The starting design is an 89-residue, mostly helical minibinder set against an SprT domain-containing protein from Oscillospiraceae. It rests on the target mainly through a short strand and its last helix. All the structures and binding outcomes here come from computation, and none has been measured.

Target sequence: MKYDYNALMKEIYEEVRALDIPVSGNIEPEVQINTRAKKRYGRCMRLHGEKYEYRIEVSAYLEDKDENCVRSVLAHELLHTCPRCMNHKLLWKTYAGKMNNAYSYCITATTKEALVEYEEKPVKYMLQCTKCKRQFPRMKLTAVVQHPERYHCGCGGKIIRLF

Starting binder: GEDFIEALLADYDEDEIEDFFENGDLEDVLDEYGLSYDSLESIRDGENIDEAIEAFSEYFGIYPNSEEDVYDFLADILDHLYYEFVLRR

A model of the two together, with the target as the first chain:
């Protein structure tokens, strides 16, 4: 392997702790490799009922990237171990910014264009409850859209497709 | 487990689905029902399906009429979550 992910993670962990970022102290020590993740470079999984609280996984295809990219992916996933950071909202972004400023990482959310391309897409399908009239917008022709009779509204009413 | 996830990914760009789980605001939905990303992981593995159906049905207001419709329901939920937390944001 081109990279020792466990050694890199140890280095990044110390860097994050030096900035007082509250990453978990209970992370599975072996970074896992996913050979099927062709489009996702990394992942942080919260473990329930396990010895460790978090598991960090990287794509096998991360081997093809330069070290700065590799480190930024590992740091990205490590930051998810902070309380209330299993998302990319303000707190997570604040920690990522601190790391980027202090250590020259390029930690970003998964879509840079999301900050400038937040566009509301038109609804393609609409379902409605015949009893309470609640509407349920949908974008794809899923089974609920194709066969609304197999489902019911929380109020107990039947669901129909409007378009 | 993975067969269910592979079927879902056939309908979506894998990066868009991964972005939803990593970058979306799914936390708000999960926290309101006492769920976590572990609940989603268990569904991928075929575990805790009943708990997930109860939580998602209660949150989204649509309920499957039978157990035979469960996996189609979960596919619809993932499409709706992608719409709510990725496309609308």
């Amino acid at each position: 392997m081109k990279y020792d992910y466990n050694a890199l993670m140890k280095e990044i962990y110390e860097e994050v702790r030096a900035l007082d970022i509250p990453v978990s102290g209970n992370i599975e020590p072996e970074v896992q490799i996913n050979t099927r993740a062709k489009k996702r470079y990394g992942r942080c999984m919260r473990l329930h009922g396990e010895k460790y609280e978090y598991r960090i996984e990287v794509s096998a295809y991360l081997e093809d990237k330069d070290e700065n990219c590799v480190r930024s992916v590992l740091a990205h996933e490590l930051l998810h171990t902070c309380p209330r950071c299993m998302n990319h909202k303000l707190l997570w972004k604040t920690y990522a910014g601190k790391m980027n400023n202090a250590y020259s990482y390029c930690i970003t959310a998964t879509t840079k264009e999301a900050l400038v391309e937040y566009e509301e897409k038109p609804v393609k399908y609409m379902l409605q409850c015949t009893k309470c009239k609640r509407q349920f917008p949908r974008m794809k022709l899923t089974a609920v859209v194709q066969h609304p009779e197999r489902y019911h509204c929380g109020c107990g009413g039947k669901i129909i497709r409007l378009f | 487990g993975e067969d269910f996830i592979e079927a879902l990914l056939a309908d979506y760009d894998e990066d868009e689905i991964e972005d939803f789980f990593e970058n979306g605001d799914l936390e708000d939905v999960l926290d309101e029902y006492g769920l976590s990303y572990d609940s989603l992981e268990s569904i991928r593995d075929g575990e805790n399906i009943d708990e997930a159906i109860e939580a998602f049905s209660e949150y989204f207001g649509i309920y499957p009429n039978s157990e035979e419709d469960v996996y189609d329901f979960l596919a619809d939920i993932l499409d709706h979550l992608y719409y709510e937390f990725v496309l609308r944001r």

The binder's strand pairs with the target's through backbone hydrogen bonds, Gly61 to target Gly154 and Tyr63 to target His152, and Asn65 extends the bonding to target Glu149, Arg150 and His152. Binder Ile62 sits among target Phe136, Tyr151 and Ile159. Along the last helix, binder Phe73 meets target Tyr151, and Asp76 forms a salt bridge with target Arg138.

Each mutant is made from, and compared with, the best design so far, called the reference. Swaps are always in the binder.

We begin with Glu2→Gln + Glu18→Asn + Asp19→Glu, in the first two helices, where none of the three has a steady contact with the target. The mutant is predicted to bind more weakly, and the starting design stays the reference. No reliable placement emerges for the mutant, and the original contacts do not explain the loss.

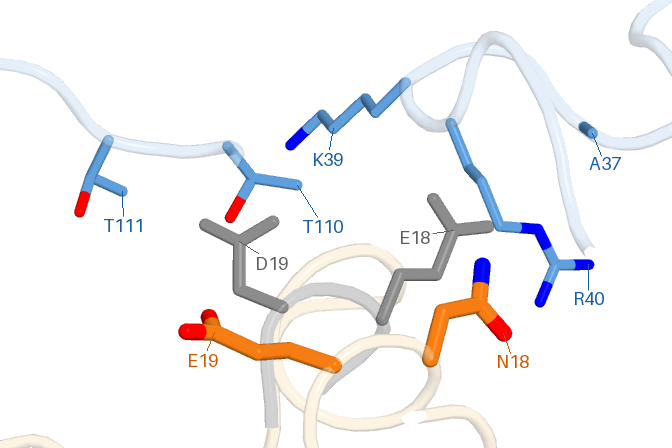
Glu18→Asn and Asp19→Glu with target Ala37, Lys39, Arg40, Thr110 and Thr111, showing old side chains in gray, new ones in orange and target residues in blue. These views use one predicted model apiece and draw its polar contacts as dashes; a bond that most other predictions lack is treated as absent in the text.

Asp79→Asn removes a charge from the last helix, at a residue lying against target Lys140 and Thr142. The predicted effect is positive, and this mutant becomes the reference. The binder settles differently: Asn79 stays against Lys140, and binder Asp11 now reaches that lysine too. A neutral amide may suit this spot because it frees the lysine for another acidic partner.

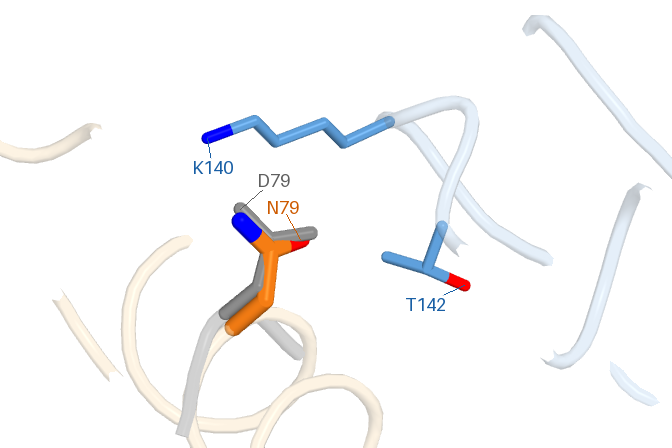
Asp79→Asn with target Lys140 and Thr142.

In Ile62→Val + Asp72→Ser, both side chains get smaller. Ile62 is nestled among target Phe136, Tyr151 and Ile159, while Asp72 touches target Ala143. This pair scores far below the reference and is dropped, with no dependable model of the complex. Valine, one carbon shorter, may underfill the hydrophobic patch, but its effect cannot be separated from the serine's.

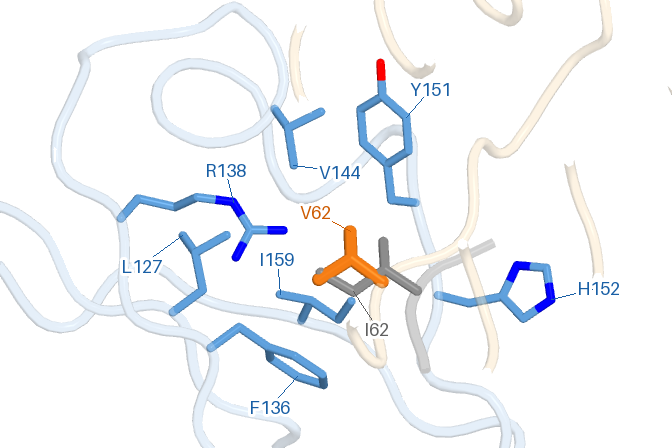
Ile62→Val with target Phe136, Tyr151, Ile159 and their neighbors.

Next is Asp11→Glu + Asp25→Ser + Asp72→Pro. Asp11, in a loop, and Asp25, in the third helix, form salt bridges with target Lys140 and Arg40 respectively, and Asp72 touches target Ala143. Predicted binding is about unchanged, so the reference stands. In a shifted arrangement, Glu11 grazes target Leu141 and Thr142, Pro72 grazes target Ala143 and Tyr151, and Ser25 hydrogen-bonds to the backbone of Arg40. The two salt bridges appear dispensable here, unless gains and losses cancel.

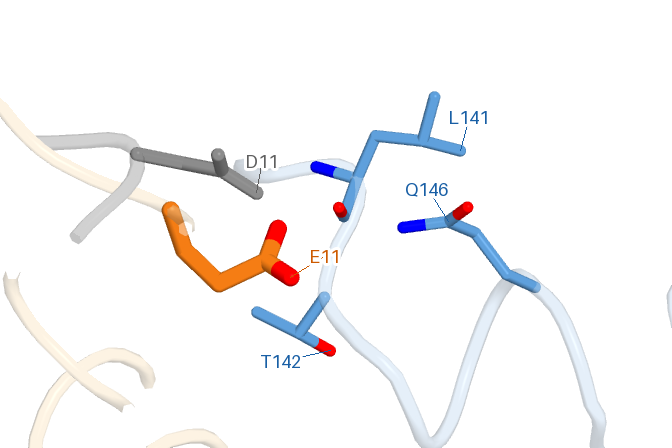
Asp11→Glu with target Leu141, Thr142 and Gln146.

Gly1→Met + Asp45→Lys + Phe73→Leu combines two positions lacking steady target contact with one that leans on target Tyr151. The mutant is predicted to bind more tightly, and all three swaps are carried forward. Met1 and Lys45 still have no steady partner, whereas Leu73 touches target Val144 as well as Tyr151. Leucine may fit between them better than a flat ring does, though the gain belongs to the three swaps together.

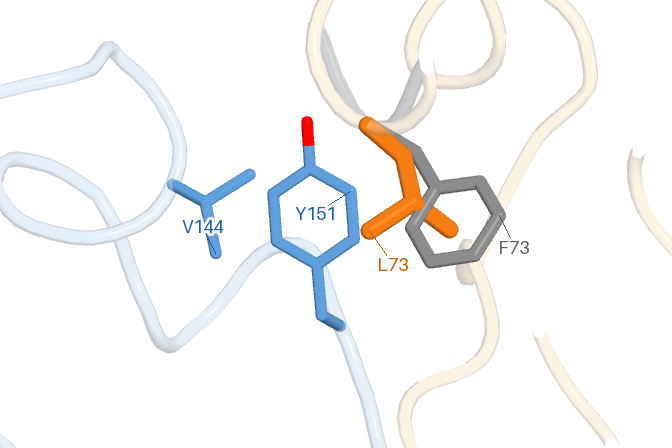
Phe73→Leu with target Val144 and Tyr151.

Consider Asp15→Asn + Leu73→Ile. Asp15, in the second helix, makes a salt bridge with target Arg36, and Leu73 lies against target Val144 and Tyr151. The predicted effect is strongly negative, and neither swap is kept. The model cannot place this binder with confidence. Losing the charge pair could be responsible, as could moving the branch point of a side chain in the interface.

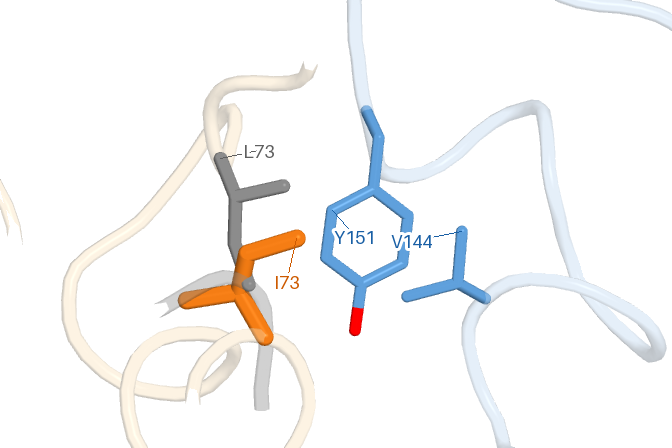
Leu73→Ile with target Val144 and Tyr151.

Tyr59→Lys alters the fifth helix, just before the strand, where the tyrosine only brushes target Arg134. It scores above the reference and replaces it. Lys59 brushes the same arginine just as lightly, so the contacts offer no explanation for the gain.

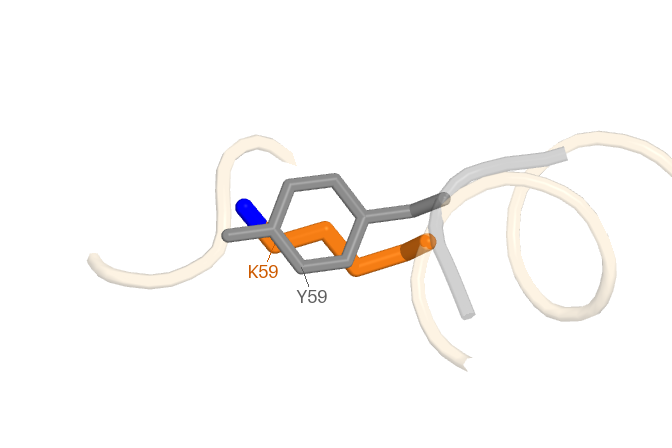
Tyr59→Lys, with no target residue close enough to be drawn.

Asp72→Glu + Tyr83→Ile changes two points on the last helix. Asp72 touches target Ala143, and Tyr83 lies across target Met139 and Lys140. Weaker binding is predicted, and the pair is set aside. Glu72 keeps Ala143 and adds a salt bridge to target Arg150, while Ile83 keeps only Met139. The lost reach of the tyrosine may outweigh the new charge pair; an added salt bridge does not guarantee a better design.

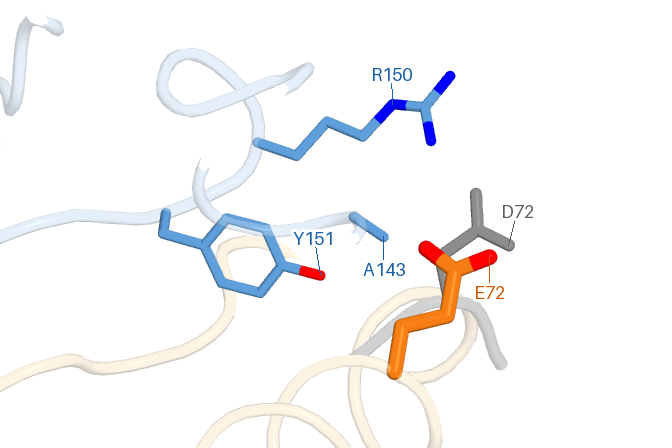
Asp72→Glu with target Ala143, Arg150 and Tyr151.

Phe60→Tyr adds a hydroxyl to a fifth-helix residue whose backbone hydrogen-bonds to target Arg134. This mutant scores below the reference, so phenylalanine stays. The binder moves, and Tyr60 makes only glancing contact with target Arg134 and Phe136, without the hydrogen bond. Perhaps accommodating the hydroxyl displaces the backbone next to the strand.

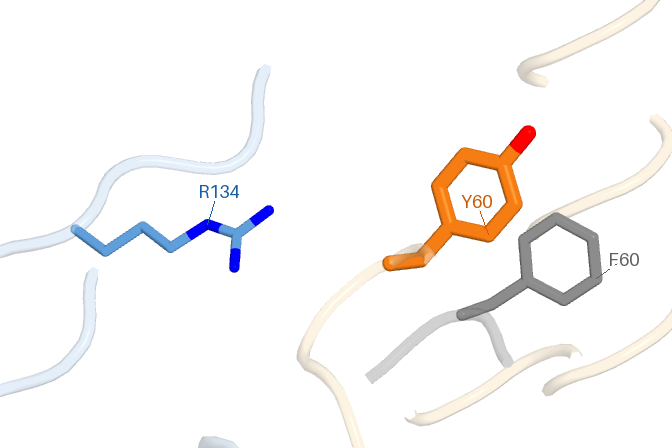
Phe60→Tyr with target Arg134.

Now take Glu22→Leu + Arg89→Asn. Glu22, in the second helix, has no steady target contact, and the C-terminal Arg89 skims target Arg40, Gly42, Arg43, Cys44 and Glu77. Tighter binding is predicted, making this the new reference. Leu22 also lacks a steady partner, Asn89 lies loosely by target Thr110 and Thr111, and binder Tyr12 gains contact with target Thr142. Taking a positive charge away from the target's arginines may help, but neither swap is tested alone.

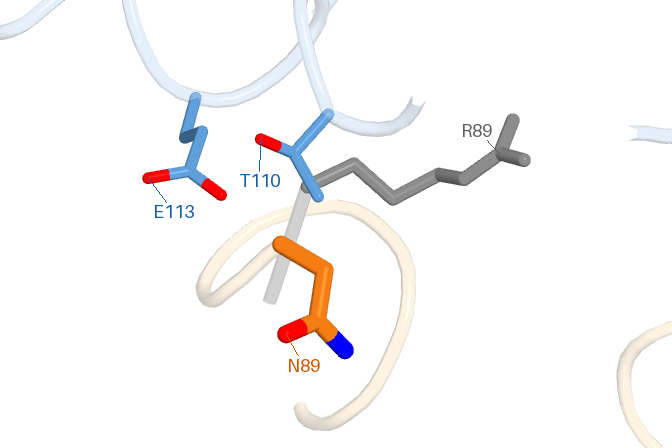
Arg89→Asn with target Thr110 and Glu113.

Glu14→Val + Asp76→Glu + His80→Phe involves a loop residue with no steady contact and two partners of target Arg138. Asp76 forms a salt bridge to it, hydrogen-bonds to target Thr142 and touches target Val144, while His80 hydrogen-bonds to the arginine. The mutant scores far below the reference and is discarded, and its position on the target is uncertain. Phenylalanine's side chain cannot make that hydrogen bond, and glutamate may be too long for the aspartate's network.

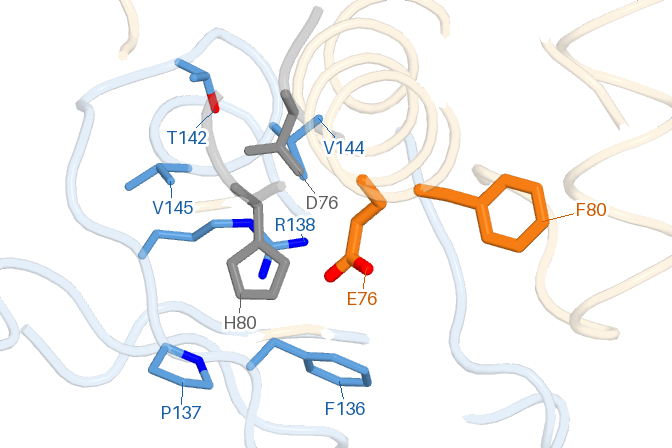
Asp76→Glu and His80→Phe with target Arg138, Thr142, Val144 and nearby residues.

Pro64→Phe + Asn65→Trp puts aromatic rings at the end of the binder's strand. Pro64 rests against target Tyr151, and Asn65 hydrogen-bonds to target His152 and the backbone of target Glu149 and Arg150. It is predicted to bind much more weakly and goes no further. No trustworthy complex is obtained. Plausibly this corner depends on proline's rigidity and asparagine's compact amide, and large rings supply neither.

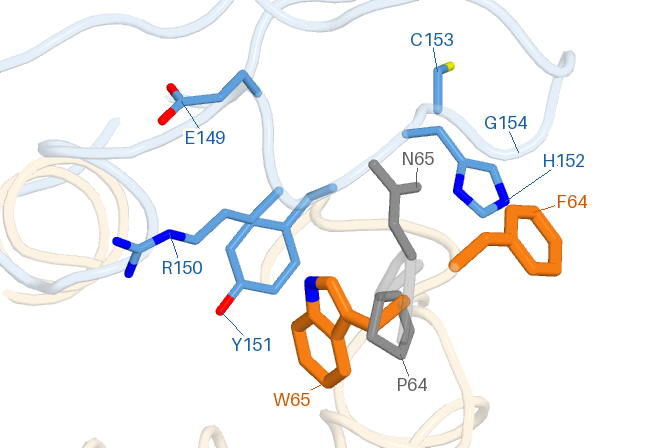
Pro64→Phe and Asn65→Trp with target residues Glu149 through Gly154.

Leu73→Ile now appears by itself, again replacing the leucine against target Val144 and Tyr151. The predicted effect is negative, and leucine is retained. Ile73 touches both residues, but the binder shifts and its Asp69 loses a backbone hydrogen bond with Tyr151. Branching close to the backbone probably fits this helical position less well. The loss is milder than when Asp15→Asn came with it, hinting that Asp15 matters too, although the reference has changed since.

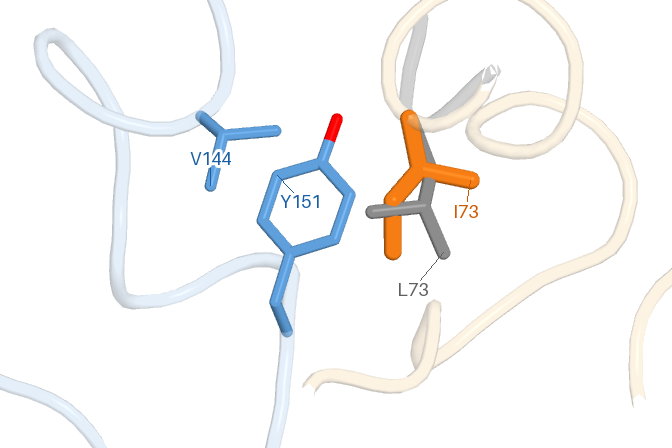
Leu73→Ile with target Val144 and Tyr151.

Leu73→Tyr tries a large, polar ring against the same target Val144 and Tyr151. It scores below the reference and is not kept. Tyr73 touches only Tyr151, as the original phenylalanine did. Binder Glu14 gains contact with target Lys140, but the Asp69 hydrogen bond is again lost. Taken together, the variants suggest that this site selects for leucine's shape as well as for hydrophobicity.

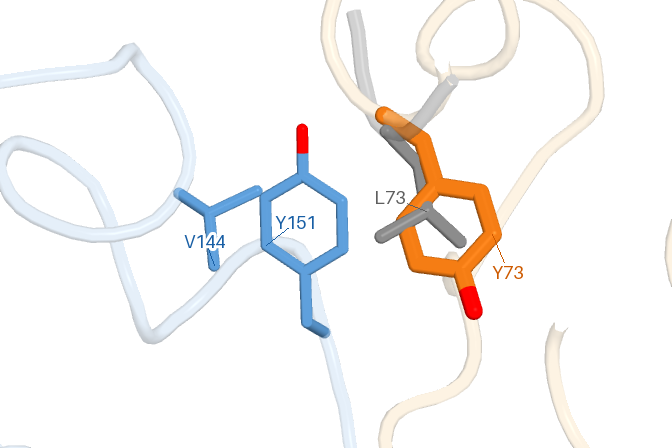
Leu73→Tyr with target Val144 and Tyr151.

Leu87→Ile lies near the end of the last helix, where the leucine has no steady target contact. The mutant scores about level with the reference, which stays in place. Ile87 just reaches target Tyr118, and binder Glu14 meets target Lys140. The same exchange that costs something at position 73 is tolerated here, probably because this position is peripheral.

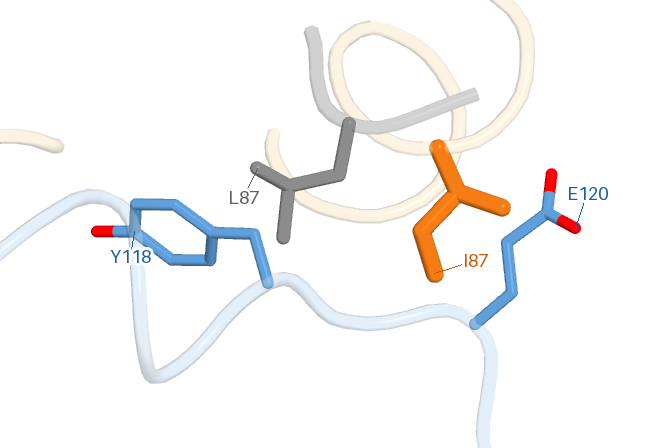
Leu87→Ile with target Tyr118 and Glu120.

With Asp72→Trp + Arg88→Tyr, rings replace the aspartate beside target Ala143 and an arginine that has no steady partner. The mutant is predicted to bind more weakly and is dropped. Trp72 still touches only Ala143, and Tyr88 meets target Thr110. Binder Asp11 gains a backbone hydrogen bond with target Lys140, while binder Tyr12 loses target Thr142. The extra bulk seems to rearrange the edge of the interface without finding a pocket.

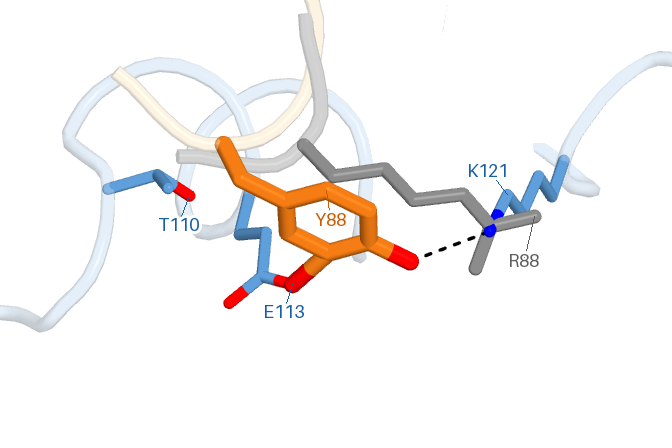
Arg88→Tyr with target Thr110, Glu113 and Lys121.

Asp76→Gly removes the side chain that engages target Arg138, Thr142 and Val144. The predicted effect is large and negative, so aspartate remains. The binder no longer has a convincing position on the target. This single swap shows that the prediction depends heavily on Asp76, probably through its salt bridge and hydrogen bond, though glycine may also loosen the helix.

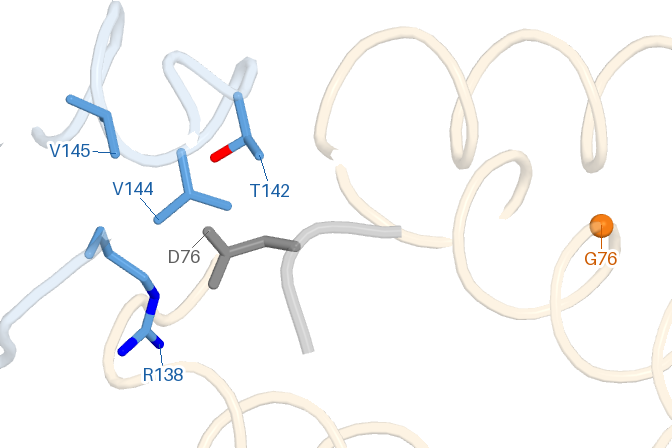
Asp76→Gly with target Arg138, Thr142, Val144 and Val145.

In Asp19→Gly + Asp69→Tyr + Asn89→Thr, the first aspartate by now pairs with target Arg43, close to the like charge of target Glu57. Asp69 lies against target Arg150 and Tyr151, and Asn89 skims target Thr110 and Thr111. This mutant scores below the reference and is not adopted. Tyr69 preserves the aspartate's contacts, Thr89 stays loosely placed, and Gly19 hardly reaches Arg43. The lost salt bridge, or glycine within a helix, is a likely cause, though neither is isolated.

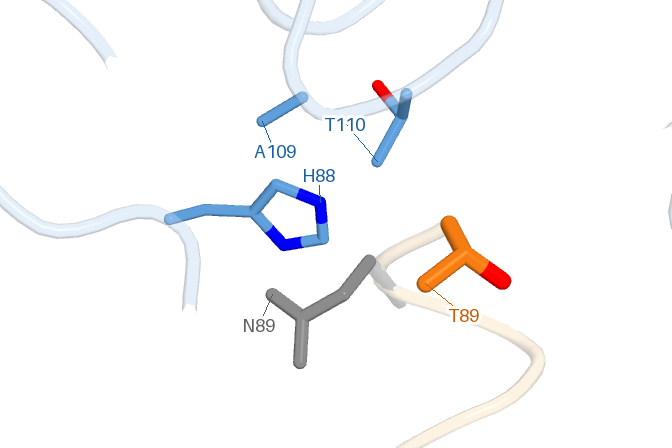
Asn89→Thr with target His88, Ala109 and Thr110.

The best design overall is therefore the reference reached with Glu22→Leu + Arg89→Asn, which also carries Gly1→Met + Asp45→Lys + Tyr59→Lys + Phe73→Leu + Asp79→Asn. It is predicted to bind much more tightly than the start, with a confidently modelled interface.

Final binder: MEDFIEALLADYDEDEIEDFFLNGDLEDVLDEYGLSYDSLESIRKGENIDEAIEAFSEKFGIYPNSEEDVYDLLADILNHLYYEFVLRN

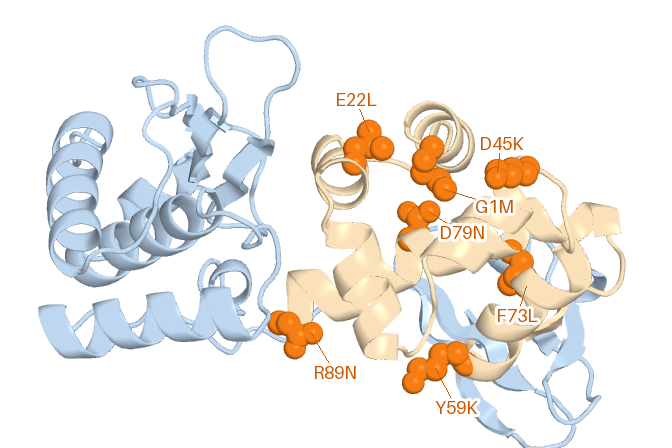
The final complex, with the target in pale blue, the binder in pale orange and the side chains that differ from the start as orange spheres.

For this target, the predictions favor a short strand paired with target His152 and Gly154, beside a helix covering the surface around target Arg138, Val144 and Tyr151. The clearest side-chain preferences are in that helix: aspartate at binder position 76 for target Arg138 and Thr142, leucine at 73 for target Val144 and Tyr151, and neutral asparagine at 79 beside target Lys140. Ahead of the strand, lysine at 59 and phenylalanine at 60 are each preferred to tyrosine.

Evidence from combined swaps is less direct. It supports keeping binder Ile62 in the hydrophobic patch, Pro64 and Asn65 at the strand's end, His80 as a hydrogen-bonding partner for target Arg138, and Tyr83 across target Met139 and Lys140. It also favors aspartates at 15 and 19, facing target Arg36 and Arg43. The predictions argue against stripping the side chain from position 76, putting isoleucine or tyrosine at 73, crowding 64 and 65 with rings, and assuming that a new contact means a tighter complex.